The binder covered a long stretch of the surface of a PhoH-like protein, made up of several helices and the loops beside them, where exposed nonpolar side chains lay among charged groups and free backbone. The binder was a 71-residue miniprotein with two helices, both touching the target.

Target sequence: MSQTTSQANRIITLTLEPNDPRRLANLSGQRDEHFKLIEERLGVTLRNRGNTFQLAGPGARSKAAANVLERLYRETEASDLTPDMVHLFLQESGLEAIEEEEDAIGDSDLLMRTPKALIKPRGQNQQSYVASIRAHDINFGIGPAGTGKTYLAVAAAVEALNRQEVRRILLVRPAVEAGEKLGFLPGDLAQKIDPYLRPLYDALYEMIGFEQVNKLIERQVIEIAPLAYMRGRTLNNAYIILDESQNTTREQMKMFLTRIGFGSTAVITGDVTQVDLPRGQSSGLIQVLDVLKDTQGIGVTHFAAKDVVRHPLVQRIIEAYDHFEAEQEDAERARREQRDARREAQAEERQIRKSQSQGPADYGESS

Starting binder sequence: SIFARIRRLVRRLKRLFRRIDRLYAELLRALQGGGGTPAEIERLRREAREAQRAAIRTSDRLERAGRRFLS

The two are predicted to dock like this:
Amino acid sequence: MSQTTSQANRIITLTLEPNDPRRLANLSGQRDEHFKLIEERLGVTLRNRGNTFQLAGPGARSKAAANVLERLYRETEASDLTPDMVHLFLQESGLEAIEEEEDAIGDSDLLMRTPKALIKPRGQNQQSYVASIRAHDINFGIGPAGTGKTYLAVAAAVEALNRQEVRRILLVRPAVEAGEKLGFLPGDLAQKIDPYLRPLYDALYEMIGFEQVNKLIERQVIEIAPLAYMRGRTLNNAYIILDESQNTTREQMKMFLTRIGFGSTAVITGDVTQVDLPRGQSSGLIQVLDVLKDTQGIGVTHFAAKDVVRHPLVQRIIEAYDHFEAEQEDAERARREQRDARREAQAEERQIRKSQSQGPADYGESS
Amino acid sequence: SIFARIRRLVRRLKRLFRRIDRLYAELLRALQGGGGTPAEIERLRREAREAQRAAIRTSDRLERAGRRFLS
Repeated sequence: MSQTTSQANRIITLTLEPNDPRRLANLSGQRDEHFKLIEERLGVTLRNRGNTFQLAGPGARSKAAANVLERLYRETEASDLTPDMVHLFLQESGLEAIEEEEDAIGDSDLLMRTPKALIKPRGQNQQSYVASIRAHDINFGIGPAGTGKTYLAVAAAVEALNRQEVRRILLVRPAVEAGEKLGFLPGDLAQKIDPYLRPLYDALYEMIGFEQVNKLIERQVIEIAPLAYMRGRTLNNAYIILDESQNTTREQMKMFLTRIGFGSTAVITGDVTQVDLPRGQSSGLIQVLDVLKDTQGIGVTHFAAKDVVRHPLVQRIIEAYDHFEAEQEDAERARREQRDARREAQAEERQIRKSQSQGPADYGESS
Repeated sequence: SIFARIRRLVRRLKRLFRRIDRLYAELLRALQGGGGTPAEIERLRREAREAQRAAIRTSDRLERAGRRFLS
């Protein structure tokens, strides 16, 4: 427990206008259930006399409670509040501040620092992926588009370059026959618009900045190249990212893995729903995942559909409903356990009454 | 109400997530084991992509509904 948080308790007095007893009853809920929820979730003490409230707790939490009450009171004009509405307002107006305080203490070692951006993995799978990338020399990030698998790999590469853990970054993409042109070259990459490369450039520009990225590419500290470029080369002291790896042949994947040299780190990303290979060719990604499934020293992270959600608000809404449903299940379990305990107690009392009423004189006659 | 709509969107999105996760697992198994026919593999890919697009649309609707509710 930290005794040095320096967050002093603060009392905020809040008056909700207009003074409307029906809306205030709506606000409080049955037996003050909404007020109790606010107190429990934000860690504050709530007192009121009519439309005047006193909120006591750490300063950030007292202020969040005041915001939640004001927003909930406005909502009482139009509708009756429910506990799940209170959870939603808490997630947007209050819990975000609490989570930021807890995240700053607990999750800072998973942050990836780049020159222009601080990259925070969101959710369990992204966090496991970043931890795996830091723990293994070769990592696979497998999942649907939009899960952050490539973005986080680029962030890790930029961080490693910035810390001088590697001397260069190599971003590799396989050539695909179906509609992809093989004519682009590393030297021409900055001047071409290529839908398969645009996300990689966008990530680099966000993390490093446009002018510096161009300088690093010019100096070949950052290289974006087709997979064939690696033939006959061994890559030392490099951070290597193979993107769209589902579009490698078995031979290409084997060749790639054999080129990872001393002091190098590799992240291989792919999406099995997006295979785009000529007829009769099997994906090298698919084969390698099967071959290496039990190999030590290699990390594999599978992303799930939920990892595709990009809107922070949507993530918070889903989390609020998950939390609400978990509380309802716990409450239902507790009620079931109470009912079962009462039934057992009543059954035991009936048995005691039966044994007391069936003394020896009654035993042989009643059957 | 807007809150009932948000609840319905959350439930739909969760169902889509479960469907996508099942399809992805089936697709990976079929591709790794070599037991899936080409037609079955293509069906799984198509259904997974369709469900992914539906999840993105549902997520966007939920974001808009949530912003209206909280504004």

All structures and effects on binding were computed, not measured. Each mutant was made from, and compared with, the best design so far.

The first mutant carried F17I, in the binder's first helix, where Phe17 had rested on the target's Ala305, Lys306 and Val309. It came out behind in the prediction. Ile17 still met Ala305 and Lys306 but no longer Val309, which the binder's Leu13 now touched, along with Ile318. A short, β-branched side chain may have fitted this helical position poorly.

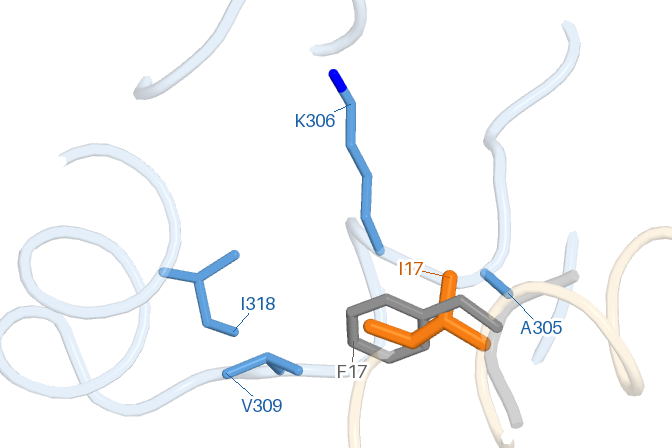
Close-up of F17I with target residues Ala305, Lys306, Val309 and Ile318, showing the old side chain in gray, the new one in orange and the target in blue. These views use one predicted model apiece and draw its polar contacts as dashes; the description keeps to bonds found in a majority of the models.

V10E/R49H changed both binder helices. Val10 had lain against the target's Tyr321, and Arg49 had hydrogen-bonded to the backbone of Thr273. The pair was predicted to impair binding severely, and no reliable bound structure emerged. Glutamate may have put a charge against an aromatic ring, or histidine may have been too short to reach the loop, but the two effects could not be separated.

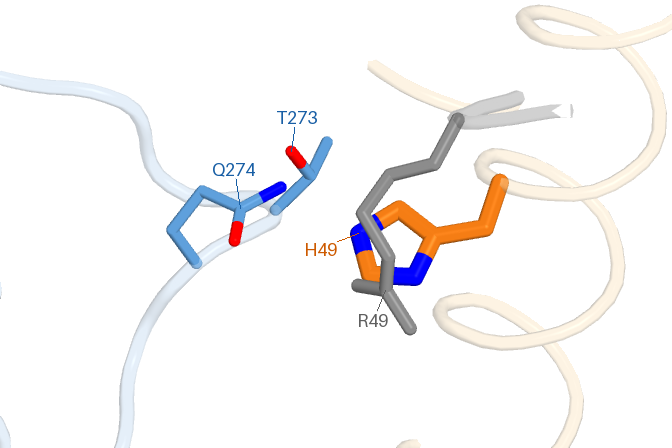
Close-up of R49H with target residues Thr273 and Gln274.

L28W enlarged a first-helix leucine that had only grazed the target's Val272, Ile286 and His302. Predicted binding was essentially unchanged, and the edit was not kept. Trp28 packed against Ile142, Val272, Ile286 and Leu289, and the binder's Leu31 gained contact with Val272 and Val275. The indole evidently had room, but the contacts did not explain why the extra packing brought no benefit.

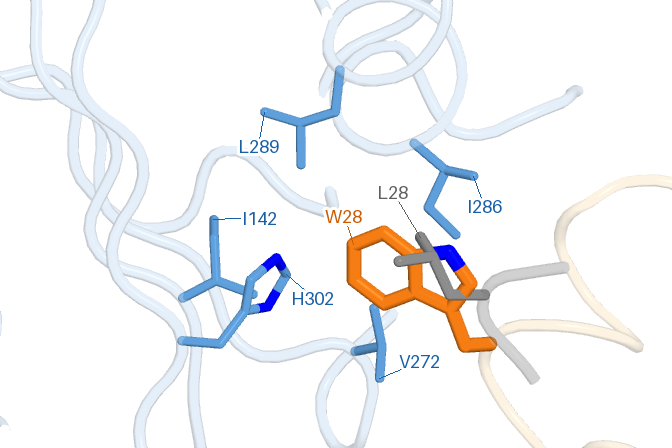
Close-up of L28W with target residues Ile142, Val272, Ile286, Leu289 and His302.

Q32Y/L62Y introduced a tyrosine into each helix. Gln32 had made only slight contact with the target's Ile286, Leu289 and Asp290, whereas Leu62 had sat against Val314 and Ile317. This mutant fell far behind in the prediction and could not be placed on the target with confidence. Tyr62 may have been too bulky for the helix face that leucine fitted, although a penalty from Tyr32 could not be excluded.

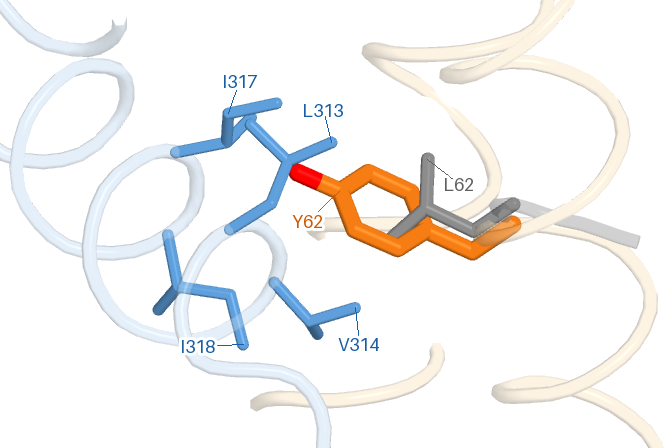
Close-up of L62Y with target residues Leu313, Val314, Ile317 and Ile318.

Q32F replaced the same loosely engaged glutamine, this time as a single edit. The mutant was predicted to bind far better and became the best design so far. Phe32 packed on the target's Ile286, Leu289 and Asp290, and the binder's Leu13 gained contact with Ile318. The ring probably covered exposed nonpolar surface that a polar amide had left largely unused. This also cast suspicion on L62Y in the preceding pair, though tyrosine's hydroxyl might itself have been unwelcome at position 32.

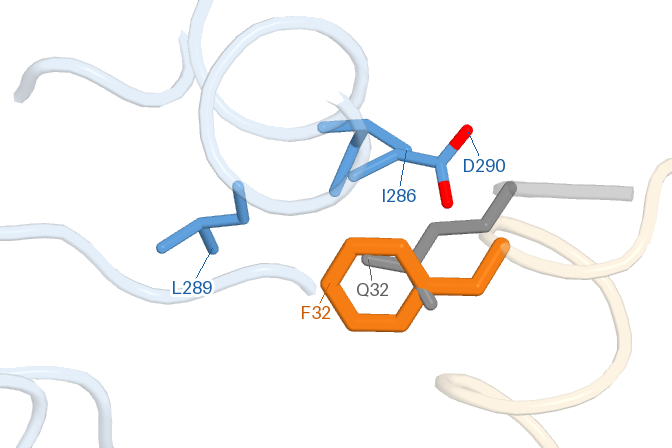
Close-up of Q32F with target residues Ile286, Leu289 and Asp290.

Q52T/S59D altered two residues of the second helix. Gln52 had brushed the target's Pro144 and Thr273, and Ser59 had lightly touched Val309, His311 and Val314. Together the edits were predicted to improve binding, and both were carried forward with Q32F. Thr52 made no persistent target contact, while Asp59 hydrogen-bonded to the backbone of Arg310 and packed on Val314. The binder's Tyr24 also gained a hydrogen bond to Thr273. A carboxylate suits an exposed backbone amide, which made Asp59 a plausible contributor, but neither edit was tested alone.

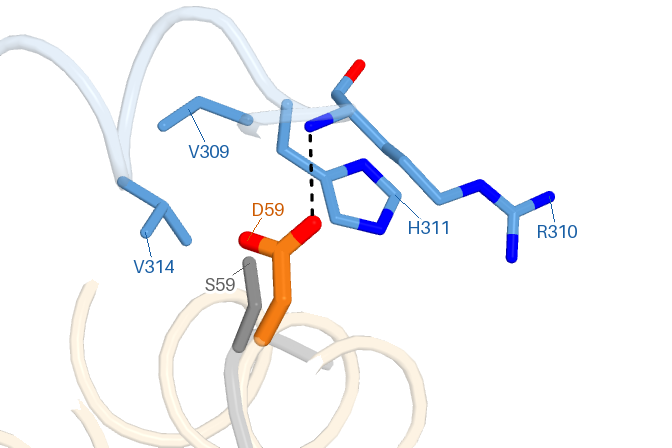
Close-up of S59D with target residues Val309, Arg310, His311 and Val314.

R7N shortened a residue near the start of the first helix, where Arg7 had formed a salt bridge with the target's Asp84 and a hydrogen bond with Thr82. The mutant was predicted to bind worse. Asn7 lost both interactions and lay against Tyr321, and the binder's Leu13 and Lys14 lost contact with Ile318. The acidic site probably called for a long, positively charged side chain.

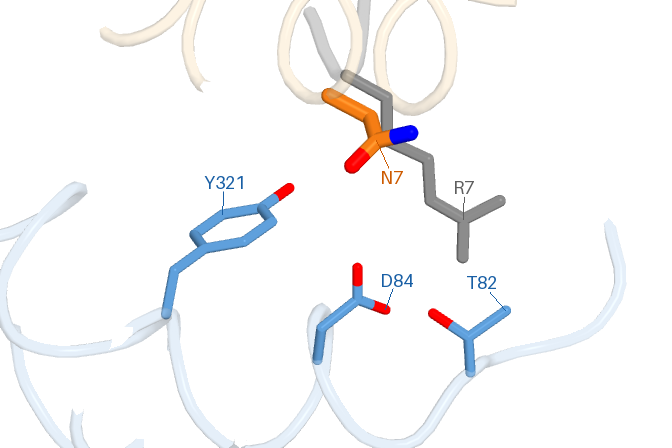
Close-up of R7N with target residues Thr82, Asp84 and Tyr321.

F3Y added a hydroxyl to the binder's Phe3, which had packed on the target's Asp84, Met85 and Leu88. The prediction showed no clear difference, so phenylalanine stayed. Tyr3 hydrogen-bonded to Glu75 and touched Met85, Leu88 and Phe89, but the hydrogen bonds from the binder's Arg7 to Thr82 and from Asp59 to Arg310 disappeared. The gains and losses may have cancelled.

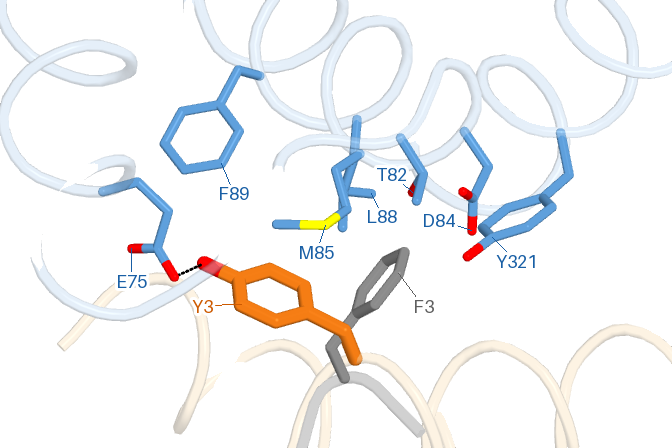
Close-up of F3Y with target residues Glu75, Thr82, Asp84, Met85, Leu88, Phe89 and Tyr321.

F17M returned to Phe17, which in the best design so far contacted the target's Ala305 and Lys306. This mutant came out level in the prediction and was not adopted. Met17 kept both contacts, suggesting that an aromatic ring was not required. Methionine is flexible and favors helices, which may explain why it was tolerated where isoleucine, in the starting design, had not been.

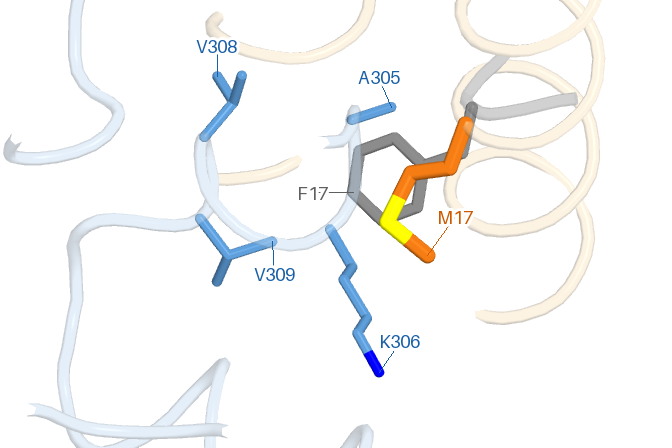
Close-up of F17M with target residues Ala305, Lys306, Val308 and Val309.

F3L exchanged the ring lying on the target's Asp84, Met85 and Leu88 for a smaller aliphatic group. Predicted binding hardly moved, and Phe3 was again retained. Leu3 touched only Met85, and the binder's Phe69 lost contact with Glu75. Taken with the tyrosine mutant, this suggested that the exact packing at the tip of the helix mattered little.

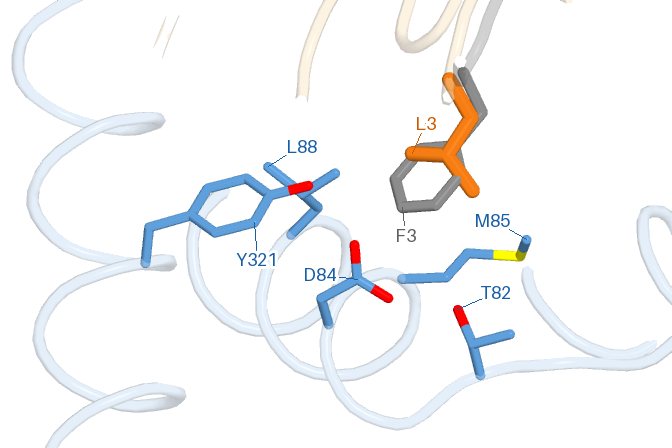
Close-up of F3L with target residues Thr82, Asp84, Met85, Leu88 and Tyr321.

F3N/L27F combined a polar replacement for that same phenylalanine with a larger one for Leu27, which had rested on the target's Val272 and Thr273. The mutant was predicted to bind much worse. Asn3 touched only Met85, as leucine had, and Phe27 kept the partners of Leu27. The binder's Arg7 lost its hydrogen bond to Thr82, and Lys14 lost contact with Ile318 and Glu325. An amide may have suited the nonpolar patch poorly, or Phe27 may have crowded the loop, but the contacts did not settle which.

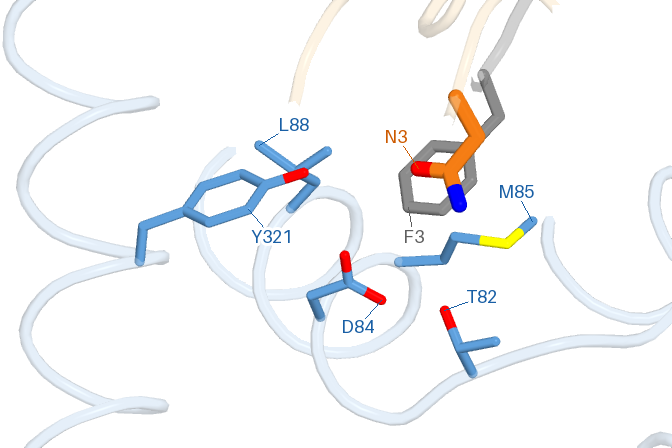
Close-up of F3N with target residues Thr82, Asp84, Met85, Leu88 and Tyr321.

R7H put an imidazole in place of the arginine that bound the target's Thr82 and Asp84. The edit was predicted to impair binding. Like asparagine, histidine gave up both partners and settled against Tyr321, while the binder's Lys14 lost contact with Ile318 and Glu325. Both replacements were shorter than arginine and largely uncharged. Because the Thr82 bond had been lost without net cost in F3Y, the salt bridge was probably the more important interaction.

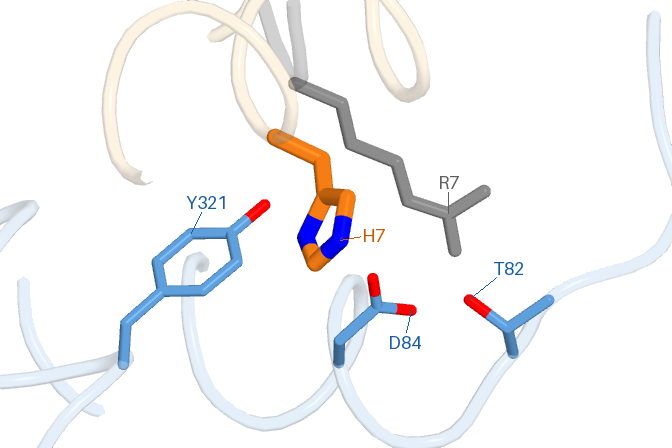
Close-up of R7H with target residues Thr82, Asp84 and Tyr321.

D60N removed the charge from a second-helix aspartate that had hydrogen-bonded to the target's His311. It left predicted binding about the same and was not kept. Asn60 only skimmed Arg310 and His311, so the original bond appeared to contribute little, as is common when water can compete for both partners.

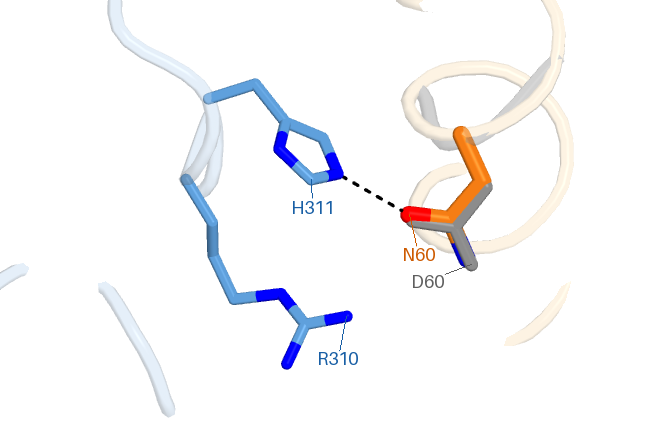
Close-up of D60N with target residues Arg310 and His311.

L28W was then made in the design carrying Q32F/Q52T/S59D, where Leu28 packed on the target's Val272. The mutant came out ahead in the prediction and became the best design so far. Trp28 contacted Ile142, Val272, Leu289 and His302, and the binder's Arg49 gained packing on Thr273. The same edit had been neutral in the starting design, so its value seemed to depend on context. Phe32, one helical turn away, may have covered Ile286 and let the indole settle toward His302, though the other retained edits could also have contributed.

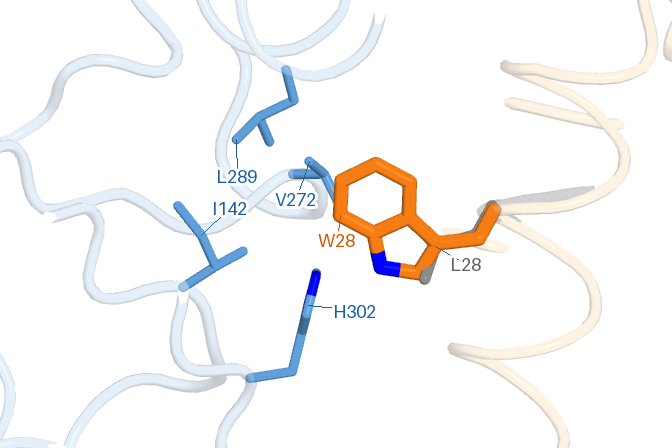
Close-up of L28W with target residues Ile142, Val272, Leu289 and His302.

D21I placed a nonpolar residue in the middle of the first helix, where Asp21 had hydrogen-bonded to the backbone of the target's Ala305. The edit was predicted to impair binding drastically, and no dependable bound arrangement was found. Isoleucine could not accept that bond, and probably left a backbone amide covered but without a partner.

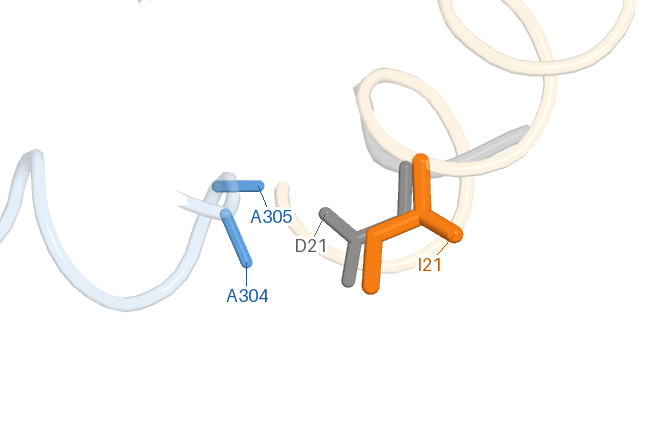
Close-up of D21I with target residues Ala304 and Ala305.

The best design overall carried L28W/Q32F/Q52T/S59D. It was predicted to bind far better than the starting design, and its interface was modelled with confidence.

Final binder sequence: SIFARIRRLVRRLKRLFRRIDRLYAELWRALFGGGGTPAEIERLRREAREATRAAIRTDDRLERAGRRFLS

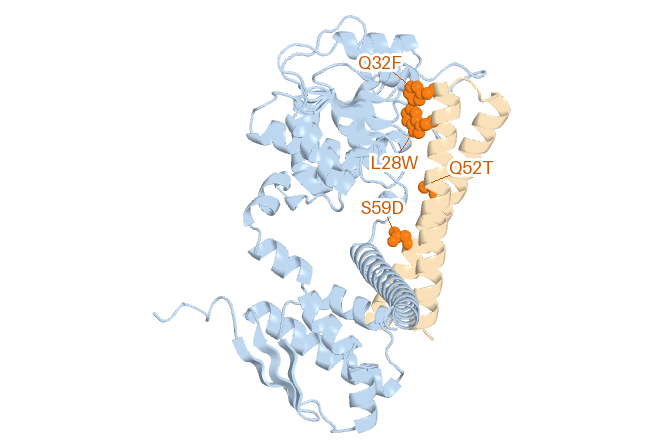
The whole final complex, with the target in pale blue, the binder in pale orange and the side chains that differ from the start as orange spheres.

For this target, the predictions favored aromatic coverage of the nonpolar patch around Ile142, Val272, Ile286 and Leu289. Phenylalanine at binder position 32 gave the largest gain, and tryptophan at 28 added to it in the improved design. They also favored two polar anchors on the binder, Asp21 for the backbone of Ala305 and Arg7 for Asp84. Thr52 and Asp59 were supported only as a pair, with the aspartate facing the Arg310 loop. The binder's Tyr24 on the loop around Val272, and Lys14 beside Asp322 and Glu325, stayed in the interface but were never varied.

There was more freedom at binder position 3 (phenylalanine, tyrosine or leucine), position 17 (phenylalanine or methionine) and position 60 (aspartate or asparagine). The predictions disfavored isoleucine at 17 and especially at 21, and shorter, uncharged residues at 7. They strongly disfavored V10E/R49H, Q32Y/L62Y and F3N/L27F, although no single edit in those pairs could be blamed. The cautious reading was to keep position 3 nonpolar or aromatic, to keep the compact aliphatic side chains at 10, 27 and 62, and to retain the long reach of Arg49.